# Fitting a nanobody to a charged helical surface

A surface that mixes charged and hydrophobic side chains poses a chemical problem. Covering the hydrophobic groups can favor association, but covering a charge strips away water that the binder must replace with a suitable partner. The target here, a DUF3489 domain-containing protein from an unclassified Nitrobacter, offers such a surface, built largely from helices, and the binder is a nanobody of 117 residues.

Target sequence: MVRASAEANKRANKQTKLLDLLRRPAGATIATLVEVSGWQQHSVRGFLAGVVRKRLGLELVSSLEADQRIYRIVAAKQA

Starting design: QVQLVESGGGLVQSGDSLRLSCTASGRTDPIIYMGWYRQAPGKRRELVADIVSRTHANYADSVKGRFTISRDNTKDTVYLQMNSLKPEDTAVYYCNAFAMSPATDYWGKGTQVTVSS

Computed backbone of the complex, before any changes:
């Protein structure tokens, strides 16, 4: 029980940090998100699709910059 | 547990430079993310600059071209070189690190930077 709660907090903290990186003007690459979270790439991609886009409903965009795919959360629209 | 100690703040004139430093202690594992935030009275804390790994730096638009974040490859120390300081840069500057074990943000106590016109 305590162990399960600690693991849930760890995941939540990592998710919050990845969101912070995605909100930076420079955004983030998948490699950066993997490095900061310690997750495997498929888990990072699942987070982007399942949590960022679907659960949170945030607008996640990507662009090709210097041969790297950069992901960013665009500013939330007004109401 | 990670402890962050900032230094280098002070009172300076518009146009001056300051160099902030922040050293992480209390662990031997590398810290991947480190950054500088600032908070002026009556405003929200805002990101100034951060660095992931050793080379991927990011800056707030308001400081681009004036501030440089860097990191010592052999230490858990991050620096913020602040050039061409303006009164609007006046704030408490906080060091931040994100560690993976435990997975959480750590914050320094902050160092005051005051820029008089």
């Amino acid at each position: 029980m305590v162990r399960a709660s600690a693991e849930a907090n760890k995941r939540a903290n990592k998710q919050t940090k990845l969101l912070d990186l995605l909100r930076r003007p420079a955004g983030a690459t998948i490699a950066t998100l993997v490095e900061v979270s310690g997750w495997q790439q498929h888990s990072v991609r699942g987070f982007l699709a399942g949590v960022v886009r679907k659960r949170l409903g945030l607008e996640l965009v990507s662009s090709l910059e210097a041969d790297q795919r950069i992901y960013r959360i665009v500013a939330a629209k007004q109401a | 547990q990670v402890q962050l100690v900032e230094s280098g703040g002070g009172l300076v004139q518009s146009g001056d430079s300051l160099r902030l430093s922040c050293t992480a202690s209390g662990r031997t594992d590398p810290i991947i993310y480190m950054g500088w935030y600032r908070q002026a009275p009556g405003k929200r804390r805002e990101l100034v600059a951060d660095i992931v790994s050793r080379t991927h730096a990011n800056y707030a638009d308001s400081v681009k071209g004036r501030f440089t974040i860097s990191r010592d490859n052999t230490k858990d120390t991050v620096y913020l070189q602040m050039n061409s300081l303006k009164p609007e840069d006046t704030a408490v500057y906080y060091c931040n690190a994100f560690a993976m074990s435990p997975a959480t943000d750590y914050w320094g106590k902050g160092t005051q930077v005051t820029v008089s016109s």

Numbering is sequential along each chain and follows no antibody scheme. All structures and outcomes here are computed: plausible predictions that no experiment has checked.

At the outset, binder Y33, in the CDR1 loop, rests against target L21, while binder N58, in CDR2, lies against target P25 and A26. Each trial is compared with the working design, the best so far.

## Trial 1: I to P at position 32

This CDR1 replacement leaves predicted affinity about the same. I32 only grazes target E35 and V36, whereas proline sits more closely against both, and binder V52 gains contact with V36. The closer fit brings no clear advantage, so isoleucine stays.

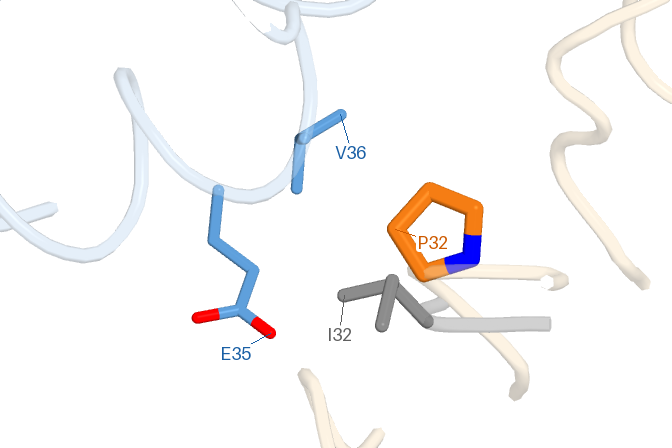
I to P at position 32 beside target E35 and V36, with the old side chain gray, the new one orange and target residues blue. These views use one predicted model apiece and draw its polar contacts as dashes; the discussion ignores those that don't recur across predictions.

## Trial 2: V to L at position 52, Y to F at 59, F to Y at 98

Predicted affinity falls sharply, and the model finds no reliable binding arrangement. Beforehand, V52 lightly touches target L21 and T32, F98 in CDR3 brushes target K17, and Y59 has no steady partner. These sparse contacts do not explain the loss, and all three replacements are discarded.

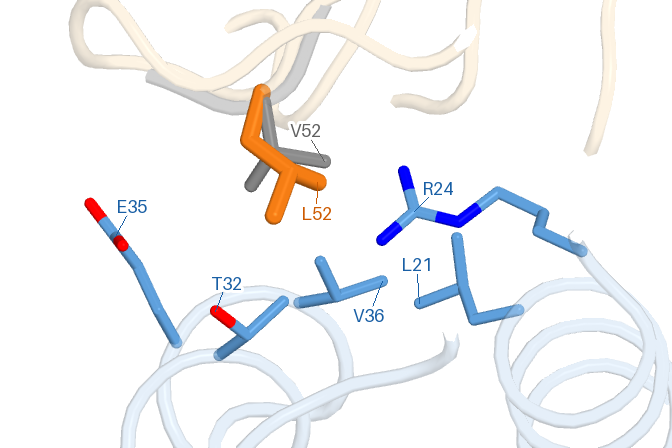
V to L at position 52, laid onto the earlier pose near target L21, T32, E35 and V36.

## Trial 3: V to T at position 52, R to K at 54, M to D at 100

The modelled interface improves, and the binder shifts on the target. Threonine, similar in size to the loosely engaged valine, adds a hydroxyl and hydrogen-bonds to target E35. K54 lies against E35 and bonds to it through the backbone, where R54 had no steady contact. In CDR3, D100 exchanges methionine's faint touch on target V36 for salt bridges with target K10 and K14.

Binder Y33 and framework Y37 gain hydrogen bonds to target R24, and Y33 meets V36, although binder N58 no longer rests on A26. Better polar pairing plausibly helps, but the contributions cannot be separated. All three replacements enter the working design.

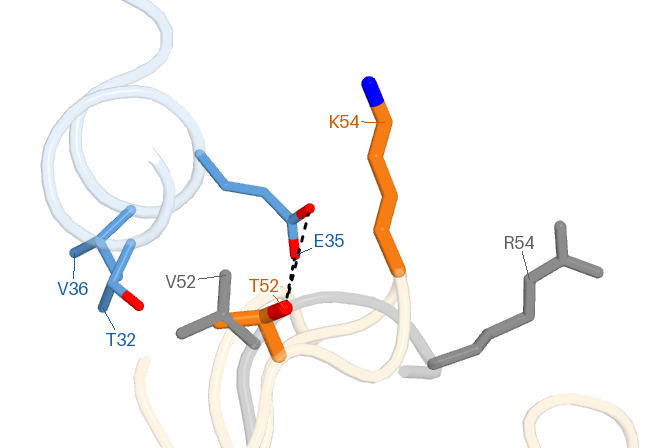
V to T at position 52 and R to K at 54 near target T32, E35 and V36, with the old binder laid onto the new pose.

## Trial 4: D to Y at position 100, A to T at 103

By the model, this variant is less likely to bind. Y100 leans on target K14 and hydrogen-bonds to the backbone of target V36, but the salt bridges disappear. T103 keeps alanine's backbone hydrogen bond to target N13 while losing its close fit against K10 and K14. Binder I32 gains contact with target E35, yet the larger side chains may suit the lysine patch poorly. Neither is kept.

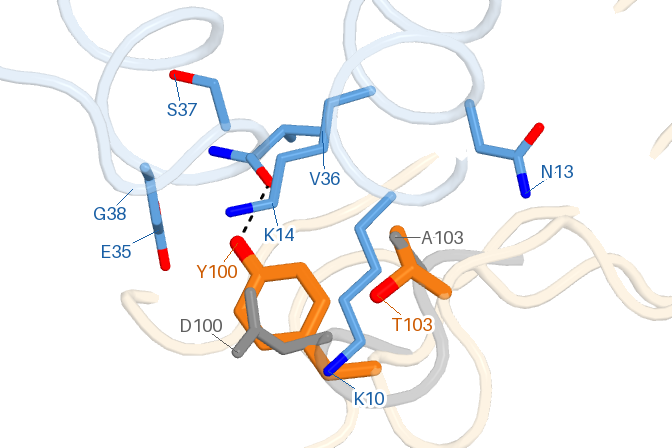
D to Y at position 100 and A to T at 103, with target K10, N13, K14 and V36.

## Trial 5: S to D at position 53, D to E at 100, D to P at 105

The modelled interface deteriorates severely, leaving no trustworthy placement. S53 lies just within reach of target E35, which could repel an aspartate. Glutamate lengthens the side chain that pairs with target K10 and K14, and proline removes the salt bridge between binder D105 and target K17. Any of these could contribute, and the working design stands.

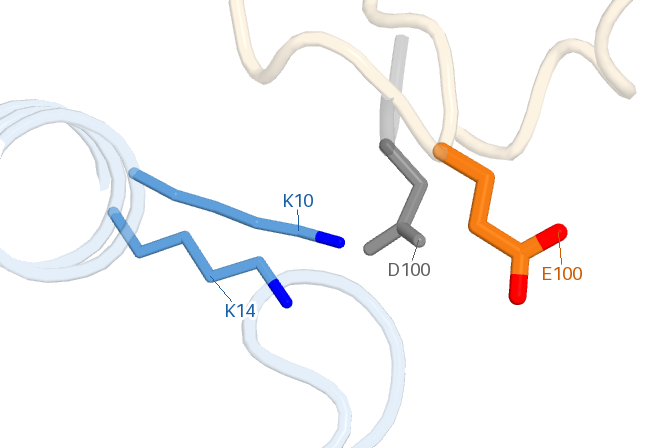
D to E at position 100, laid onto the earlier pose beside target K10 and K14.

## Trial 6: Y to L at position 33

Predicted affinity increases. Tyrosine contacts target K17, L21 and V36 and hydrogen-bonds to R24; leucine keeps only the hydrophobic partners, L21 and V36. Binder N96 also loses a hydrogen bond to K17, and binder F98 loses contact with target K14. Leucine may simply fit the hydrophobic patch better than the bulkier ring, though the lost contacts alone would not suggest a gain. L33 is carried forward.

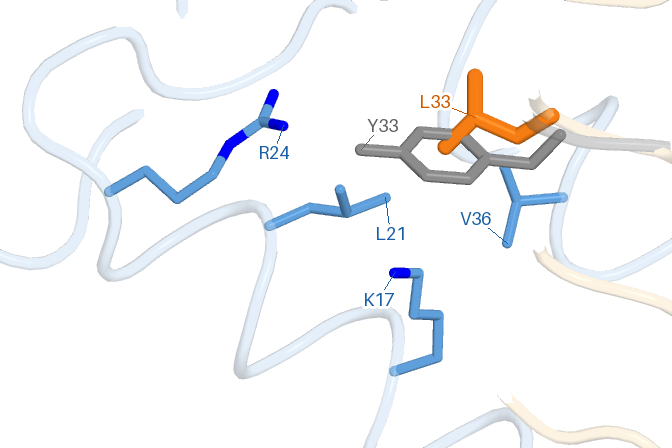
Y to L at position 33 among target K17, L21, R24 and V36.

## Trial 7: S to R at position 53, A to P at 99, S to T at 101

Together, these replacements make binding more likely, by the model. R53 forms a backbone hydrogen bond to target E35, which serine only skims. Position 99 has no steady target contact before or after, though proline may stiffen CDR3. T101 preserves serine's hydrogen bond to target K10, and binder F98 regains contact with target K14. No single replacement can be credited, and all three are retained.

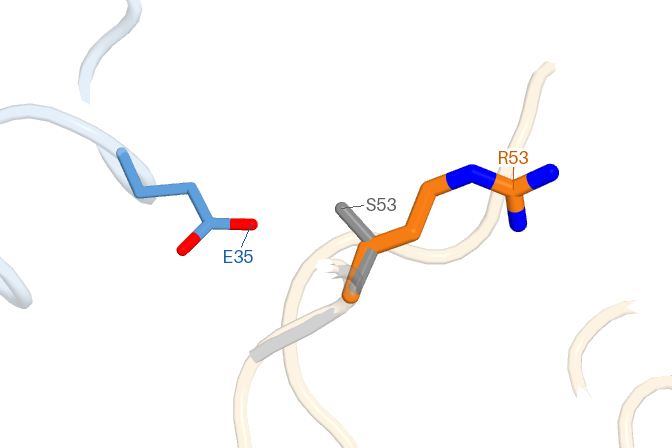
S to R at position 53 beside target E35.

## Trial 8: L to V at position 33

Predicted affinity decreases, and the binder adopts a different pose. Where leucine nestles against target L21 and V36, valine makes only glancing contact with L21 and R24. One carbon shorter, it probably cannot reach across the hydrophobic patch. Leucine remains.

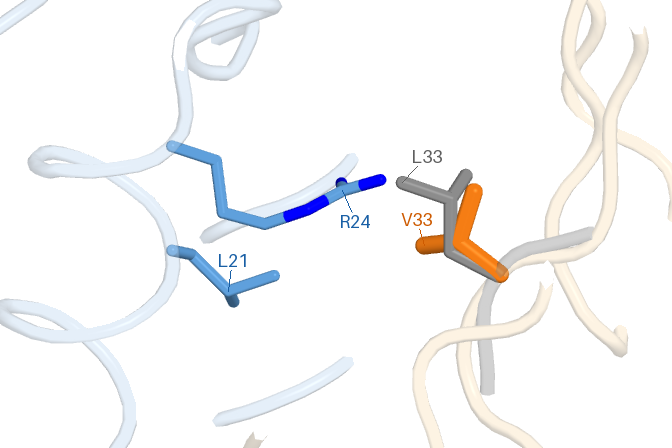
L to V at position 33 near target L21 and R24, with the old binder laid onto the new pose.

## Trial 9: L to P at position 33, Y to I at 59, D to H at 105

A steep fall in predicted affinity follows, with no dependable model of the complex. The replacements remove the leucine that covers target L21 and V36, the tyrosine that brushes A26, and the aspartate paired with K17. Proline could also distort CDR1. The causes are entangled, and the set is dropped.

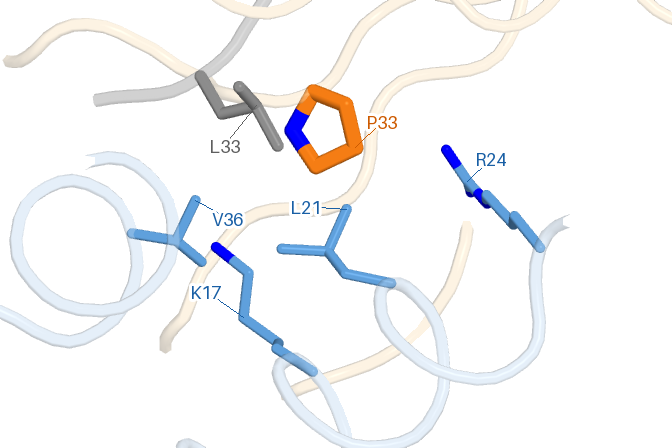
L to P at position 33, with target K17, L21, R24 and V36.

## Trial 10: D to I at position 105

This single replacement makes the binder much less likely to bind, by the model, which cannot place it reliably. D105 forms a salt bridge with target K17 but also sits near the like charge of target D20. Isoleucine removes attraction and repulsion alike, so the result suggests that the attraction matters more. D105 stays.

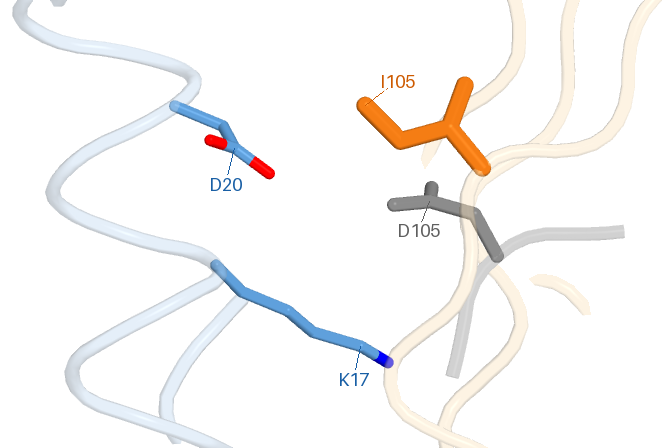
D to I at position 105 beside target K17 and D20.

## Trial 11: D to N at position 100

Predicted affinity is essentially unchanged. Asparagine trades the salt bridges with target K10 and K14 for a hydrogen bond to K14. A compact polar group appears sufficient here, so lost charge alone probably does not explain the tyrosine variant of trial 4. With no clear gain, the working design keeps D100.

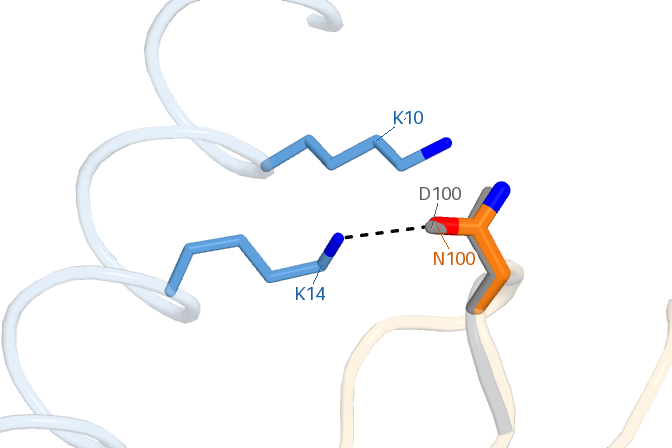
D to N at position 100 beside target K10 and K14.

## Trial 12: D to L at position 50

The modelled interface deteriorates. D50, in CDR2, forms a salt bridge with target R24, whereas leucine offers only a slight touch on target L21. Binder H56 also loses its contact with target A31 and its hydrogen bond to E35. The salt bridge may therefore help position the whole loop, and leucine is not adopted.

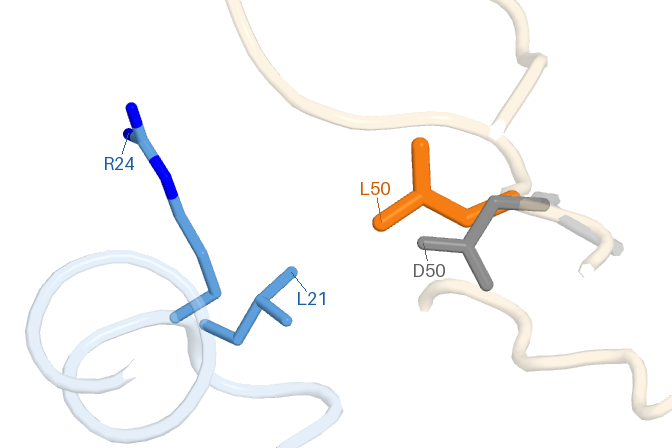
D to L at position 50 near target L21 and R24.

## Trial 13: A to G at position 103

Predicted affinity falls a long way, and no convincing pose emerges. A103 rests against target K14 and hydrogen-bonds through its backbone to target N13. Glycine could in principle make that bond, but it lacks the methyl group and is more flexible, which may unsettle CDR3. Alanine is retained.

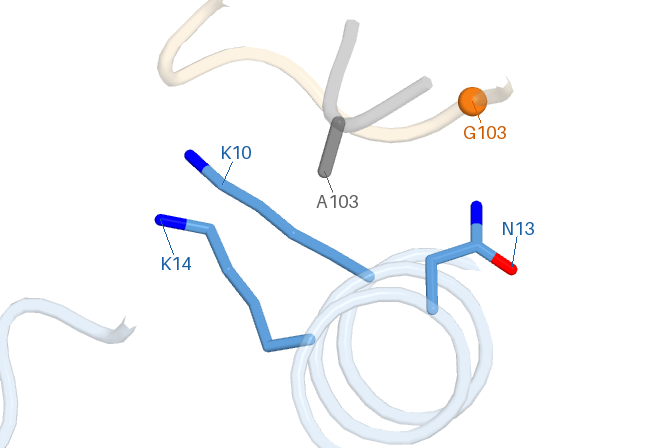
A to G at position 103, laid onto the earlier pose with target K10, N13 and K14.

## Trial 14: H to L at position 56, N to M at 58

The modelled interface deteriorates markedly as the pose shifts. L56 keeps histidine's contact with target A31 but cannot hydrogen-bond to E35. M58 reaches target I70, giving up asparagine's hydrogen bonds to the backbone of target A26 and G27.

Binder I32 moves from target E35 to K17, binder L47 moves from R24 to A26, and binder A57 gains a backbone bond to Q68. The salt bridge between binder D50 and R24 breaks. The new contacts apparently cannot make up for the lost polar ones, so both replacements are set aside.

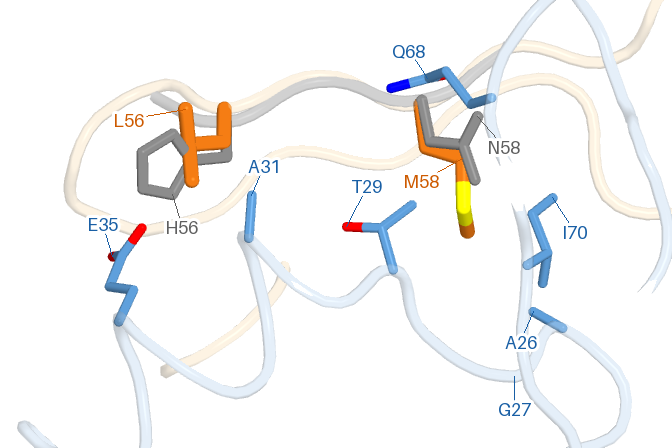
H to L at position 56 and N to M at 58 near target A26, G27, A31, E35 and I70, with the old binder laid onto the new pose.

## Trial 15: D to Q at position 105

Predicted affinity decreases drastically, and the binder's position becomes uncertain. Glutamine avoids the repulsion from target D20 and can still hydrogen-bond, but it is longer and cannot form a salt bridge with target K17. Like the isoleucine result, this suggests a need for charge, and aspartate stays.

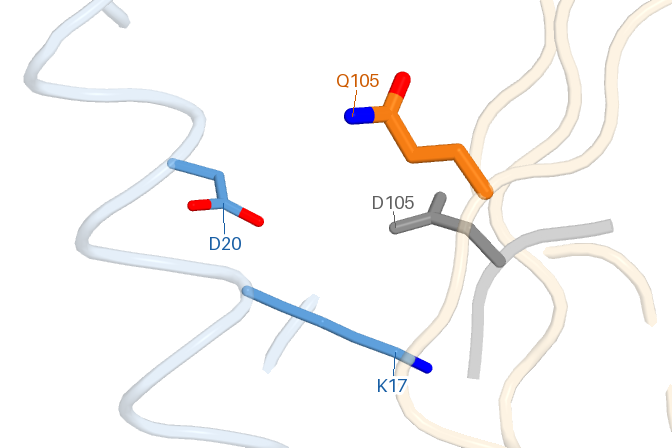
D to Q at position 105 beside target K17 and D20.

## Trial 16: I to P at position 32, D to E at 50

Predicted affinity rises. E50 maintains the salt bridge with target R24 using a longer side chain, while P32 touches target E35 and V36 more lightly than isoleucine does. Binder H56 loses its hydrogen bond to E35, and binder F98 its contact with target K14.

These contacts do not explain the gain. Proline made little difference in trial 1, which hints that glutamate's reach helps, but that test used a different background. Both replacements join the working design.

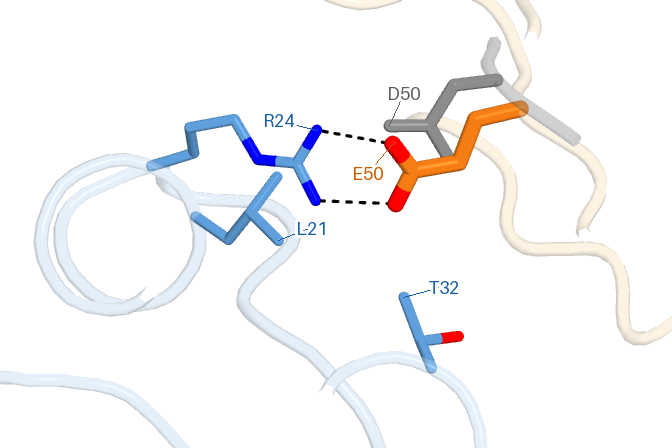
D to E at position 50, with target L21, R24 and T32.

## Trial 17: T to Y at position 52, N to S at 58, A to E at 103

By the model, this variant is far less likely to bind, and it has no settled pose. T52 fits against target T32 and E35 and hydrogen-bonds to the latter, so a tyrosine ring may crowd them. Serine may be too short for N58's bond to the target G27 backbone, and glutamate may be too large where A103 meets target N13 and K14. The cause is unresolved, and none is kept.

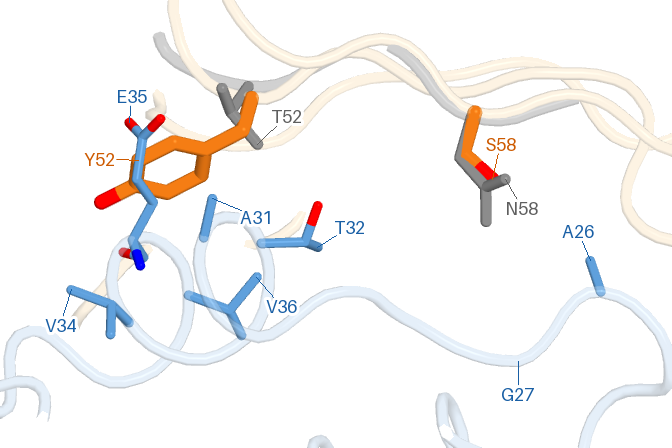
T to Y at position 52 and N to S at 58, laid onto the earlier pose near target G27, T32 and E35.

## The resulting design

The best design comes from trial 16, with a confidently modelled interface and a predicted affinity far above that of the start. It carries the replacements P32, L33, E50, T52, R53, K54, P99, D100 and T101.

Final sequence: QVQLVESGGGLVQSGDSLRLSCTASGRTDPIPLMGWYRQAPGKRRELVAEITRKTHANYADSVKGRFTISRDNTKDTVYLQMNSLKPEDTAVYYCNAFPDTPATDYWGKGTQVTVSS

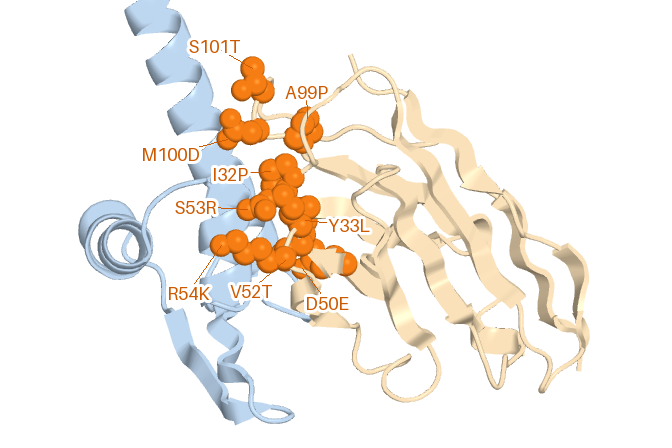
The final complex, with the target pale blue, the binder pale orange and side chains that differ from the start as orange spheres.

## What this target wants from a binder

The predictions favor a modest hydrophobic contact surrounded by matched polar groups. Leucine at binder position 33 covers target L21 and V36 better than the larger tyrosine or shorter valine, with binder F98 also against V36. An acid at position 50 pairs with target R24, supported by framework Y37 and L47. Binder T52 and the backbone at 53 and 54 engage target E35, while binder N58 bonds to the target G27 backbone.

Along the lysine-rich helix, the predictions favor aspartate at binder position 105 for target K17, alanine at 103 beside N13 and K14, a hydroxyl at 101 for K10, and a compact polar residue, D or N, at 100.

They disfavor removing the acid at 50 or 105, shortening L33, putting glycine at 103, and making 56 and 58 both hydrophobic. Larger side chains at 52, 100 and 103 also look unfavorable, though they were tested only alongside other replacements.